# Designing a small binder for an imine deaminase, one edit at a time

The target is reactive intermediate/imine deaminase A from Synechococcales; the sequence shown may be one domain of it. Proteins of this family clear reactive enamine and imine intermediates from metabolism.

Target sequence: MPLERHPIRTQNANQPVASYSQGYQIGQFVFVSGQMPVDPATNQTVEGGSAEHTRQCLKNVFGVLQEAGCTYRDVGQAVVYMTNIDEIEDMDAVWKEFFPDPDNYCSRAVIGISKLVVGARIEISCIAIKG

Starting binder, 78 residues: SLYVPVHPAGDPKAEKYAQKAAAGGPFDAEEQEYAKQQFMRNLEAMKAKAKSPKNKEAIDEFLRLIENGEIEVEFAHQ

The two are predicted to dock like this:
């Protein structure tokens, strides 16, 4: 039996500017599309460095997760794109605010890249399993 | 913490694909296959870390559906 994609939409994450969903669900799997550090209330990239950008990206990720009925404990894999890898400690400090239980850390890939859109220093996507 | 990299540092394909994914794609067929293989590796890592037999079974079933072509996973959509 083929599984269908179910789009996830919420006002608690940045609104897509391209033809794709903020996230989607396939069976028990929830895929959160790459979230930019855009404040959904202002539709603008937040000011600051990687810490401030990580916080807004994670707020947006958690907005999508909550709409799908997930918590941070359901996240199995995340990808963090950084334009300045030297700021990884700033990113990680904020990460721990959202993923506070070291016995429940997901798999995380941190990738240095040359540029992100909208002046972003950080972009975050993830995969969760509803349980 | 377990980190699953896209590719080792210094692989030009990995860096190029990560940069294109961050820009929103789109991916061509070769790029989709590369991303799919990365995704499959990530699922195996999630399975290895999963504490619940139910979650391990869910991952195994998802992998089987992908392998059998019953679902397709697409990356970097425009």

Residues are numbered sequentially along each chain. The site on the target is a largely greasy sheet surface, with Tyr24, Ile26, Phe29, Phe31, Val79, Tyr81, Ile127 and Ile129 on its strands. Around it lie more polar features: Arg73 and Asp74 on a helix, Glu123 on a strand, and loops carrying Arg5, Gln28 and the stretch from Tyr105 to Leu116. The binder has two short strands and three helices.

The structures and outcomes here are computed, sensible estimates from a prediction model rather than laboratory results. Each step edits the best design so far, called the baseline. At the outset, the model does not settle on where the starting binder docks, so its contacts cannot be read.

## 1. Glutamate 70 to tyrosine

Q: With respect to the target, is the glutamate 70 to tyrosine variant predicted to be an improvement on the baseline?

A: No, a step backward, and the baseline stays. Residue 70 sits in the loop between the binder's third helix and second strand. The edit trades a negative charge for a large aromatic ring. Neither version docks in a dependable position, so the contacts cannot say why the prediction drops.

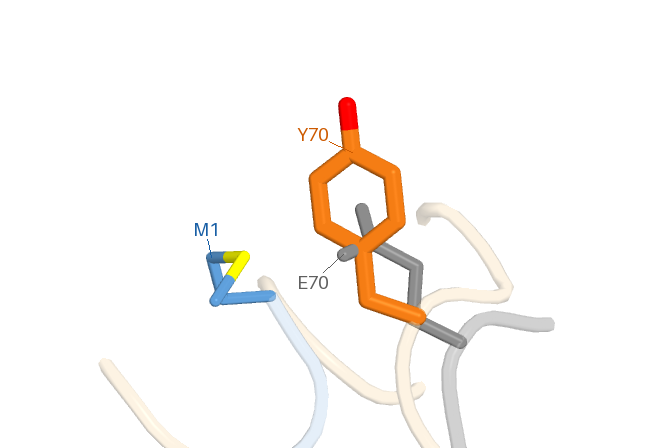
Glutamate 70 to tyrosine, with the old side chain in gray, the new one in orange and the target's Met1 in blue. Only one of the repeated predictions is pictured each time, with dashes for its possible hydrogen bonds; some don't hold up in repeat predictions, and the text doesn't count them.

## 2. Alanine 22 to proline

Q: Assuming the alanine 22 to proline variant were built, would it beat the baseline at binding the target?

A: Probably not; the prediction is that it would fall short, and the baseline stays. Residue 22 lies in the first helix. Proline cannot supply the backbone hydrogen bond that a helix normally uses, so the edit may disturb the binder's own fold. No trustworthy docking exists before or after to test that idea.

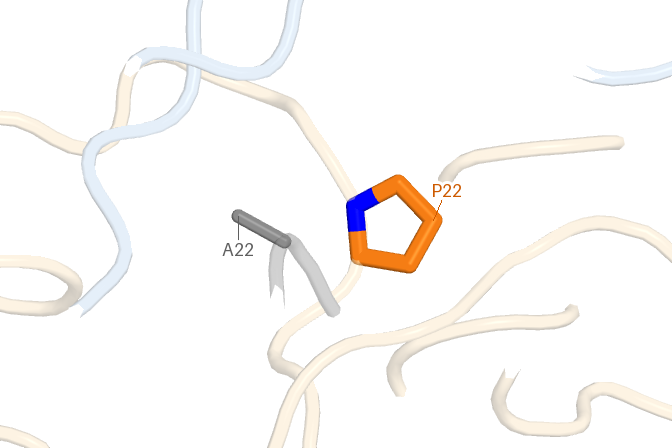
Alanine 22 to proline, with the old binder laid onto the new pose and no target residue close enough to be drawn.

## 3. Proline 5 to leucine, alanine 21 to arginine

Q: True or false: the variant with proline 5 to leucine and alanine 21 to arginine is predicted to outperform the baseline.

A: False, it is predicted to underperform, and the baseline stays. Residue 5 is in the first strand, where a rigid side chain gives way to a flexible greasy one. Residue 21 is in the first helix, where a tiny side chain becomes long and positively charged. The docking remains unsettled, and the two edits cannot be judged separately.

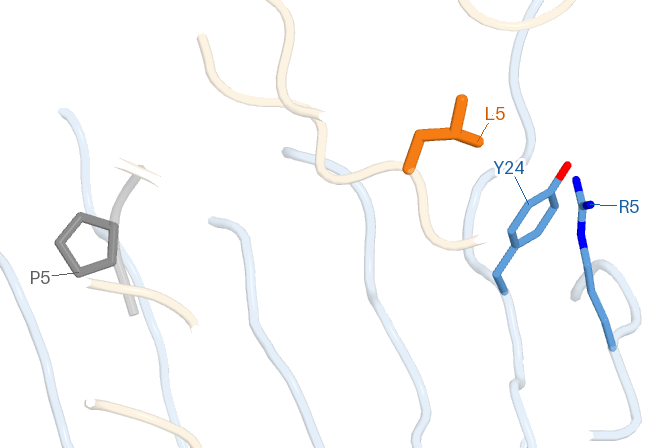
Proline 5 to leucine, with the old binder laid onto the new pose and the target's Arg5 and Tyr24 drawn.

## 4. Proline 5 to glycine, glutamine 19 to methionine

Q: Would proline 5 to glycine together with glutamine 19 to methionine be a gain or a loss for predicted binding?

A: A loss, by the prediction, so the baseline stays. Glycine removes the side chain at position 5 and loosens the first strand's backbone. In the first helix, methionine replaces a polar side chain with a greasy one. Either change could hurt, but without a reliable docked position nothing separates them.

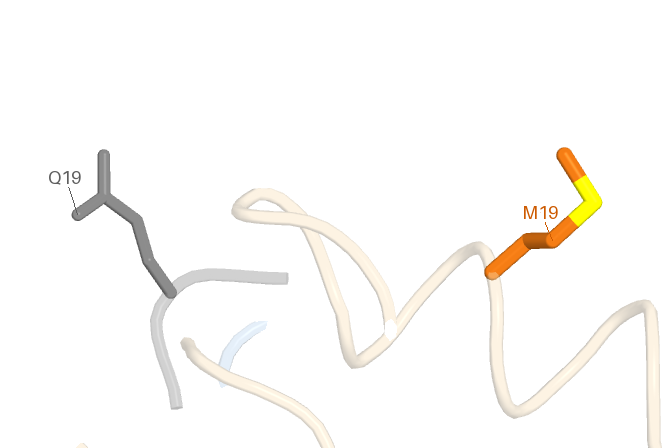
Glutamine 19 to methionine, with the old binder laid onto the new pose and no target residue close enough to be drawn.

## 5. Leucine 43 to tyrosine

Q: If we swap in tyrosine for leucine 43, is the binder predicted to hold onto the target any differently?

A: Yes, it is predicted to lose hold, and the baseline stays. Residue 43 is in the second helix. Tyrosine is bulkier than leucine and brings a polar hydroxyl, which may suit a greasy setting less well. That remains a guess, since neither version has a dependable docking.

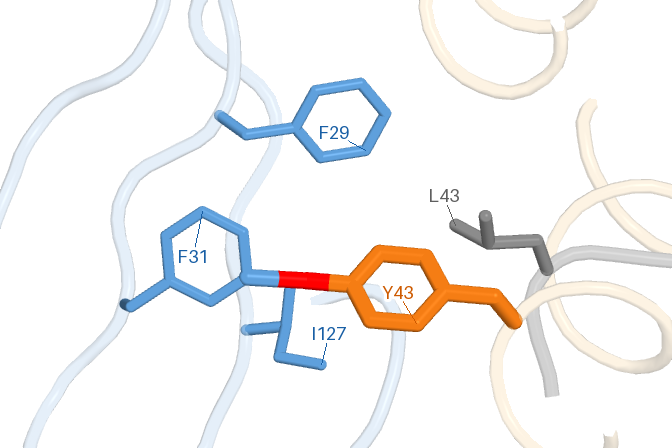
Leucine 43 to tyrosine, shown with the target's Phe29, Phe31 and Ile127.

## 6. Methionine 46 to serine, alanine 58 to isoleucine, glutamate 74 to isoleucine

Q: Is the variant with methionine 46 to serine, alanine 58 to isoleucine and glutamate 74 to isoleucine predicted to improve on the baseline?

A: No, it is predicted to be a step backward, and the baseline stays. Serine shrinks a greasy side chain in the second helix, isoleucine adds bulk in the third, and the last edit removes a charge from the second strand. The three effects are tangled, and the contacts are too uncertain to help.

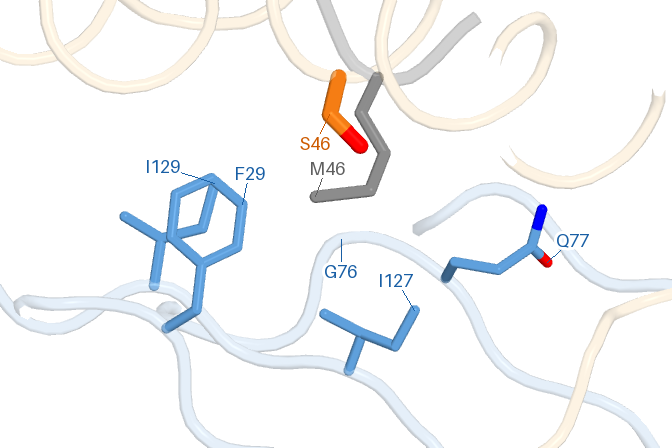
Methionine 46 to serine, shown with the target's Phe29, Gly76, Gln77, Ile127 and Ile129.

## 7. Alanine 18 to glutamate, lysine 49 to glutamate, glutamate 72 to serine

Q: If built with alanine 18 to glutamate, lysine 49 to glutamate and glutamate 72 to serine, would the binder beat the baseline?

A: Probably not; it is expected to fall short, and the baseline stays. The first helix gains a negative charge, the second swaps positive for negative, and the second strand loses a negative charge. Such a redistribution may matter, but no clear docking shows which edit is costly.

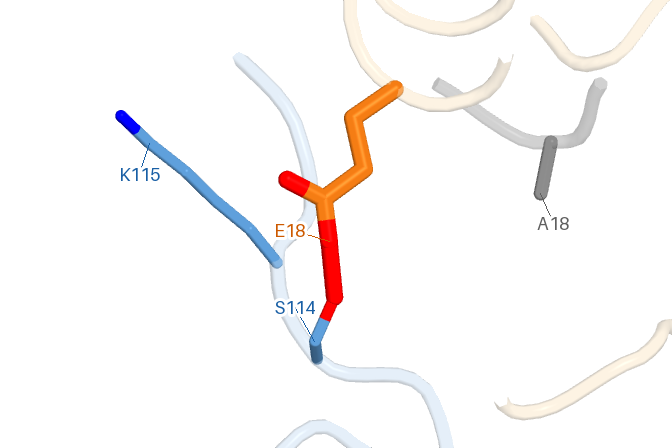
Alanine 18 to glutamate, with the old binder laid onto the new pose and the target's Ser114 and Lys115 drawn.

## 8. Valine 4 to leucine, phenylalanine 39 to tyrosine, phenylalanine 62 to proline

Q: True or false: combining valine 4 to leucine, phenylalanine 39 to tyrosine and phenylalanine 62 to proline is predicted to outperform the baseline.

A: False, it is predicted to underperform, and the baseline stays. The edits in the first strand and second helix are modest in size. Proline in the third helix is more drastic, removing an aromatic ring and a backbone hydrogen-bonding group, so it is a plausible culprit. The step does not isolate it.

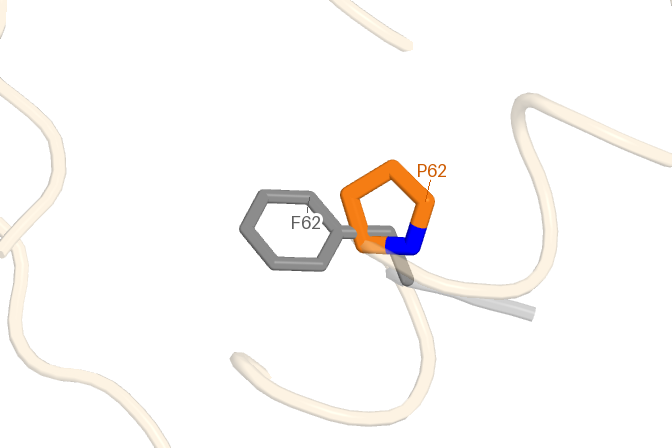
Phenylalanine 62 to proline, with the old binder laid onto the new pose and no target residue close enough to be drawn.

## 9. Alanine 21 to serine

Q: Would alanine 21 to serine be a gain or a loss for predicted binding?

A: A loss, by the prediction, so the baseline stays. This is a small edit in the first helix, adding only a hydroxyl. Extra polarity may be unwelcome there, but the docking is still undefined and the contacts offer no explanation.

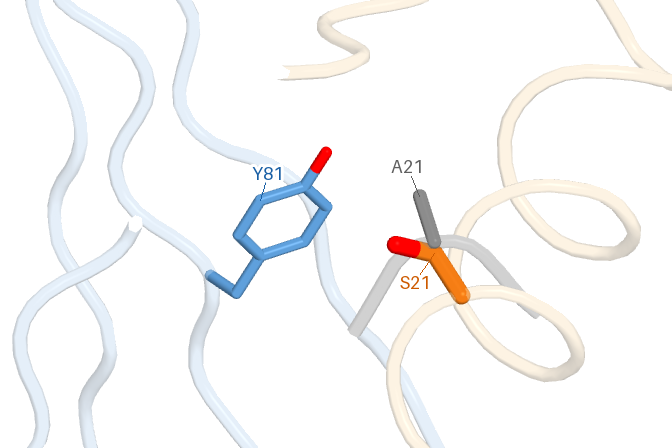
Alanine 21 to serine, shown with the target's Tyr81.

## 10. Glutamine 19 to glutamate, phenylalanine 62 to methionine, glutamine 78 to histidine

Q: If we swap in glutamine 19 to glutamate, phenylalanine 62 to methionine and glutamine 78 to histidine, is the binder predicted to hold on any differently?

A: Yes, it is predicted to hold on far better, and this variant becomes the baseline. The model now gives a readable docking. In the first helix, Glu19 lies against the target's Ile113 and Ser114 and hydrogen-bonds to both the backbone and side chain of Ser114. In the third helix, Met62 rests on Phe29. Near the binder's end, His78 meets Tyr81 and hydrogen-bonds to Glu123. New polar partners may help fix the position, but the credit cannot be divided among the three edits.

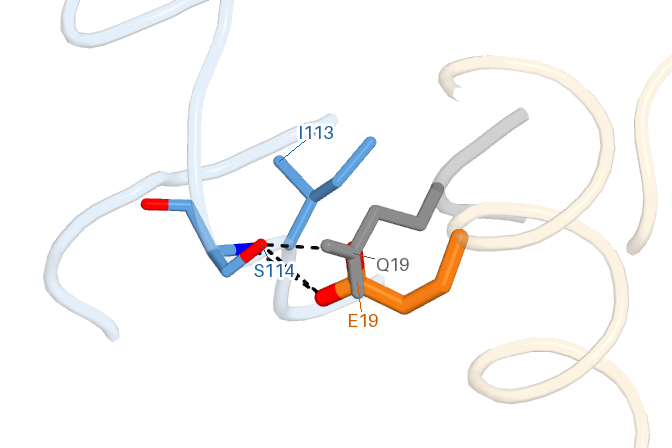
Glutamine 19 to glutamate, shown with the target's Ile113 and Ser114.

## 11. Asparagine 55 to lysine

Q: Is the asparagine 55 to lysine variant predicted to be an improvement on the baseline?

A: Yes, an improvement, and it becomes the baseline. In the third helix, Asn55 hydrogen-bonds to the target's Gln28 and touches Ile129. Lys55 instead forms a salt bridge with Asp74, hydrogen-bonds to the backbone of Arg73, and lies along Ile129, Lys130 and Gly131. Elsewhere, the binder's Met46 leaves Ile129 and Lys54 leaves Gln28. The likely reason for the gain is charge: a positive side chain meets a negative one.

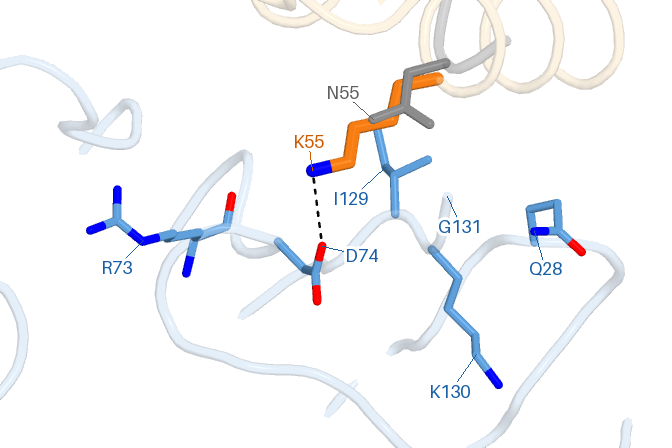
Asparagine 55 to lysine, shown with the target's Gln28, Arg73, Asp74, Ile129, Lys130 and Gly131.

## 12. Asparagine 42 to methionine, lysine 55 to asparagine, isoleucine 59 to valine

Q: Assuming asparagine 42 to methionine, lysine 55 to asparagine and isoleucine 59 to valine were built together, would the variant beat the baseline?

A: Probably not; the prediction has it falling short, and the baseline stays. In the second helix, residue 42 touches Gln77 either way. In the third, Asn55 keeps Ile129 but gives up the salt bridge with Asp74 and the hydrogen bond to Arg73's backbone. Ile59 sits on Ile129, while the smaller Val59 only grazes Phe29 and Ile129. Met46 regains Ile129. Losing the charge pair is a plausible cause, though three edits share the result.

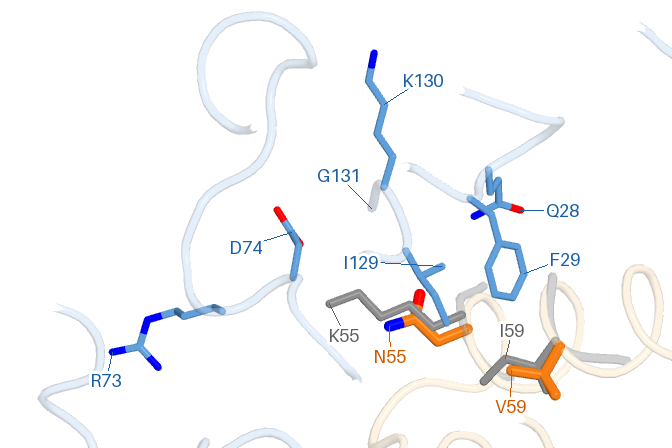
Lysine 55 to asparagine and isoleucine 59 to valine, shown with the target's Gln28, Phe29, Arg73, Asp74, Ile129, Lys130 and Gly131.

## 13. Glutamate 15 to leucine, alanine 29 to proline, asparagine 42 to methionine

Q: True or false: the variant with glutamate 15 to leucine, alanine 29 to proline and asparagine 42 to methionine is predicted to outperform the baseline.

A: False, it is predicted to do far worse, and the baseline stays. In the first helix, residue 15 has only slight contact with Ile111 and Gly112 before and after. In the second, residue 29 has no lasting contact in either version, while Met42 keeps Gln77 and adds Ile127. The first strand shifts: Leu2 trades Leu3 for Phe31, Pro5 gains Val79, and Ser1's backbone hydrogen-bonds to Arg5, but Val4 loses Phe31 and His7 loses Val79. These mixed changes do not explain so large a drop.

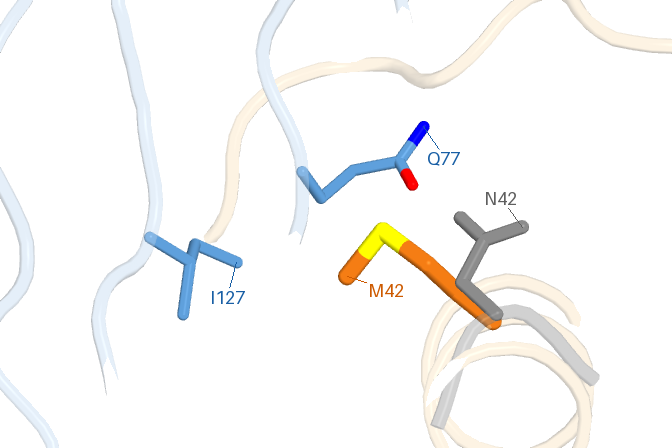
Asparagine 42 to methionine, shown with the target's Gln77 and Ile127.

## 14. Proline 26 to lysine, glutamine 32 to arginine

Q: Would proline 26 to lysine with glutamine 32 to arginine be a gain or a loss for predicted binding?

A: A gain, by the prediction, and this variant becomes the baseline. Residue 26 is in the loop between the first two helices, and residue 32 is in the second helix. Neither has a lasting contact with the target before or after. Both edits add positive charge, which may act at a distance or within the binder, but the contacts do not settle it.

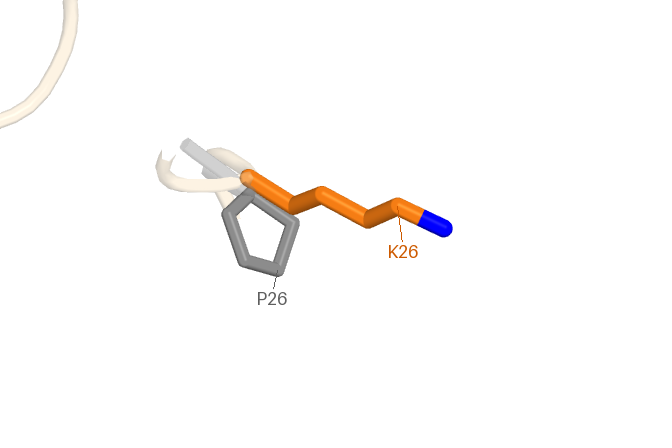
Proline 26 to lysine, with no target residue close enough to be drawn.

## 15. Valine 4 to serine, asparagine 42 to leucine

Q: If we swap in valine 4 to serine and asparagine 42 to leucine, is the binder predicted to hold on any differently?

A: Yes, it is predicted to lose much of its hold, and the baseline stays. In the first strand, Val4 rests on the target's Phe31; Ser4 has no lasting contact. Leu42 still touches Gln77. Nearby, Leu2 leaves Ile26, Pro5 leaves Tyr24, and Tyr3's backbone hydrogen bond to Arg5 disappears. Serine is probably too small and polar to replace valine against Phe31, although the leucine edit may contribute.

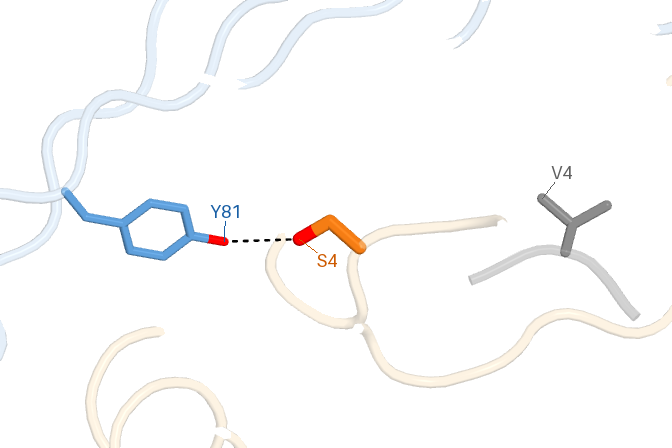
Valine 4 to serine, with the old binder laid onto the new pose and the target's Tyr81 drawn.

## 16. Glutamate 19 to methionine

Q: Is the glutamate 19 to methionine variant predicted to be an improvement on the baseline?

A: No, it is predicted to be a step backward, and the baseline stays. Methionine still covers Ile113 and Ser114, but both of Glu19's hydrogen bonds to Ser114 vanish. Because this edit stands alone, it suggests that greasy contact does not make up for the lost polar pairing.

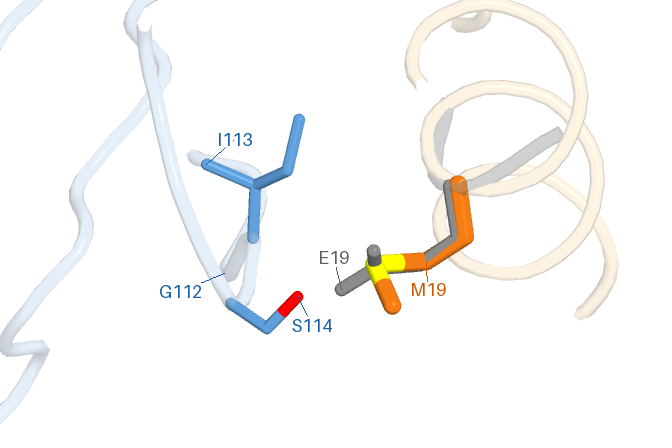
Glutamate 19 to methionine, shown with the target's Gly112, Ile113 and Ser114.

## 17. Histidine 7 to phenylalanine, glutamate 15 to proline, glutamate 70 to isoleucine

Q: Assuming histidine 7 to phenylalanine, glutamate 15 to proline and glutamate 70 to isoleucine were built together, would the variant beat the baseline?

A: Probably not; it is predicted to fall short, and the baseline stays. In the loop after the first strand, His7 touches Val79, Tyr81 and Ser125 and hydrogen-bonds to Tyr81. Phe7 touches Ser125 and Ile127 without that bond. Residue 15 moves from Gly112 to Ile111, and residue 70 loses a faint contact with Leu3. Elsewhere, Lys49 loses its hydrogen bond to Tyr105's backbone, Lys55 leaves Lys130 and Met62 leaves Phe31. The lost polar bonds may matter, but the edits cannot be separated.

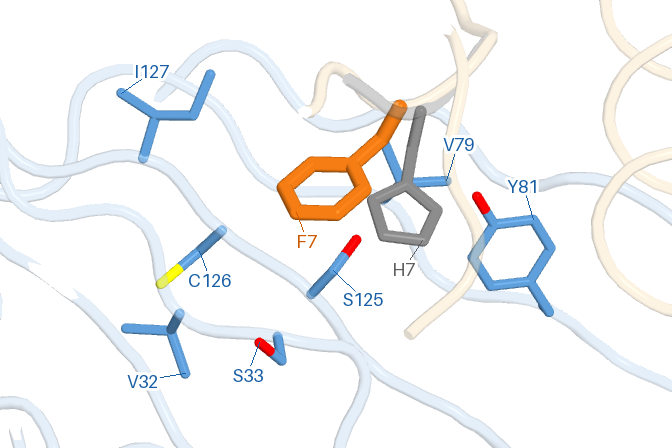
Histidine 7 to phenylalanine, shown with the target's Val32, Ser33, Val79, Tyr81, Ser125, Cys126 and Ile127.

## The best design

The best predicted design is the baseline set in step 14. It carries glutamate 19, lysine 26, arginine 32, lysine 55, methionine 62 and histidine 78, and is predicted to be far better than the start.

Final binder: SLYVPVHPAGDPKAEKYAEKAAAGGKFDAEEREYAKQQFMRNLEAMKAKAKSPKKKEAIDEMLRLIENGEIEVEFAHH

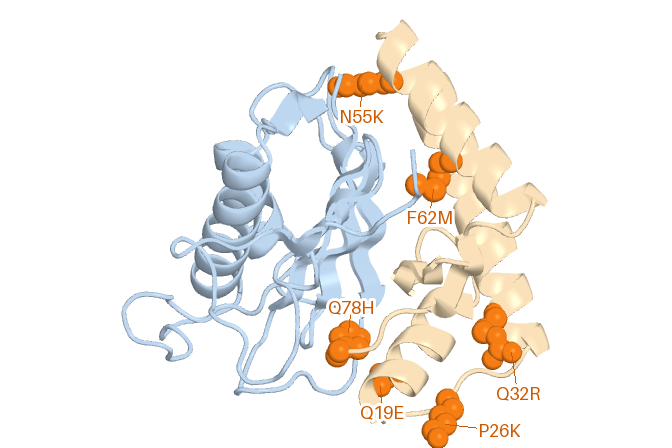
The whole final complex, with the target in pale blue, the binder in pale orange and the side chains that differ from the start as orange spheres.

## What this target wants from a binder

The predictions favor a greasy center with well-placed polar contacts around it. In the final model, the binder's Leu2, Val4 and Pro5 cover Ile26, Phe31 and Tyr24, while Phe39, Leu43, Ile59 and Met62 cover Phe29, Phe31, Ile127 and Ile129. These positions call for greasy side chains of fitting size. Tyrosine at 43 loses on its own; serine at 4 also loses, but in company.

The polar positions need particular partners. The clearest cases are Lys55, facing Asp74 and the backbone of Arg73, and Glu19, facing Ser114, since single edits support both. His7 with Tyr81 and His78 with Glu123 look useful, but neither is tested alone.

What to avoid follows with varying certainty. Proline at 22 loses alone, and prolines at 15, 29 and 62 lose alongside other edits, so proline within the helices looks risky. Position 21 seems best left as alanine. Greasy replacements for Asn42 keep the contact with Gln77 yet always appear in losing combinations, so their own effect is unknown. Finally, the gain from Lys26 and Arg32 is a reminder that a predicted improvement need not come from a visible contact.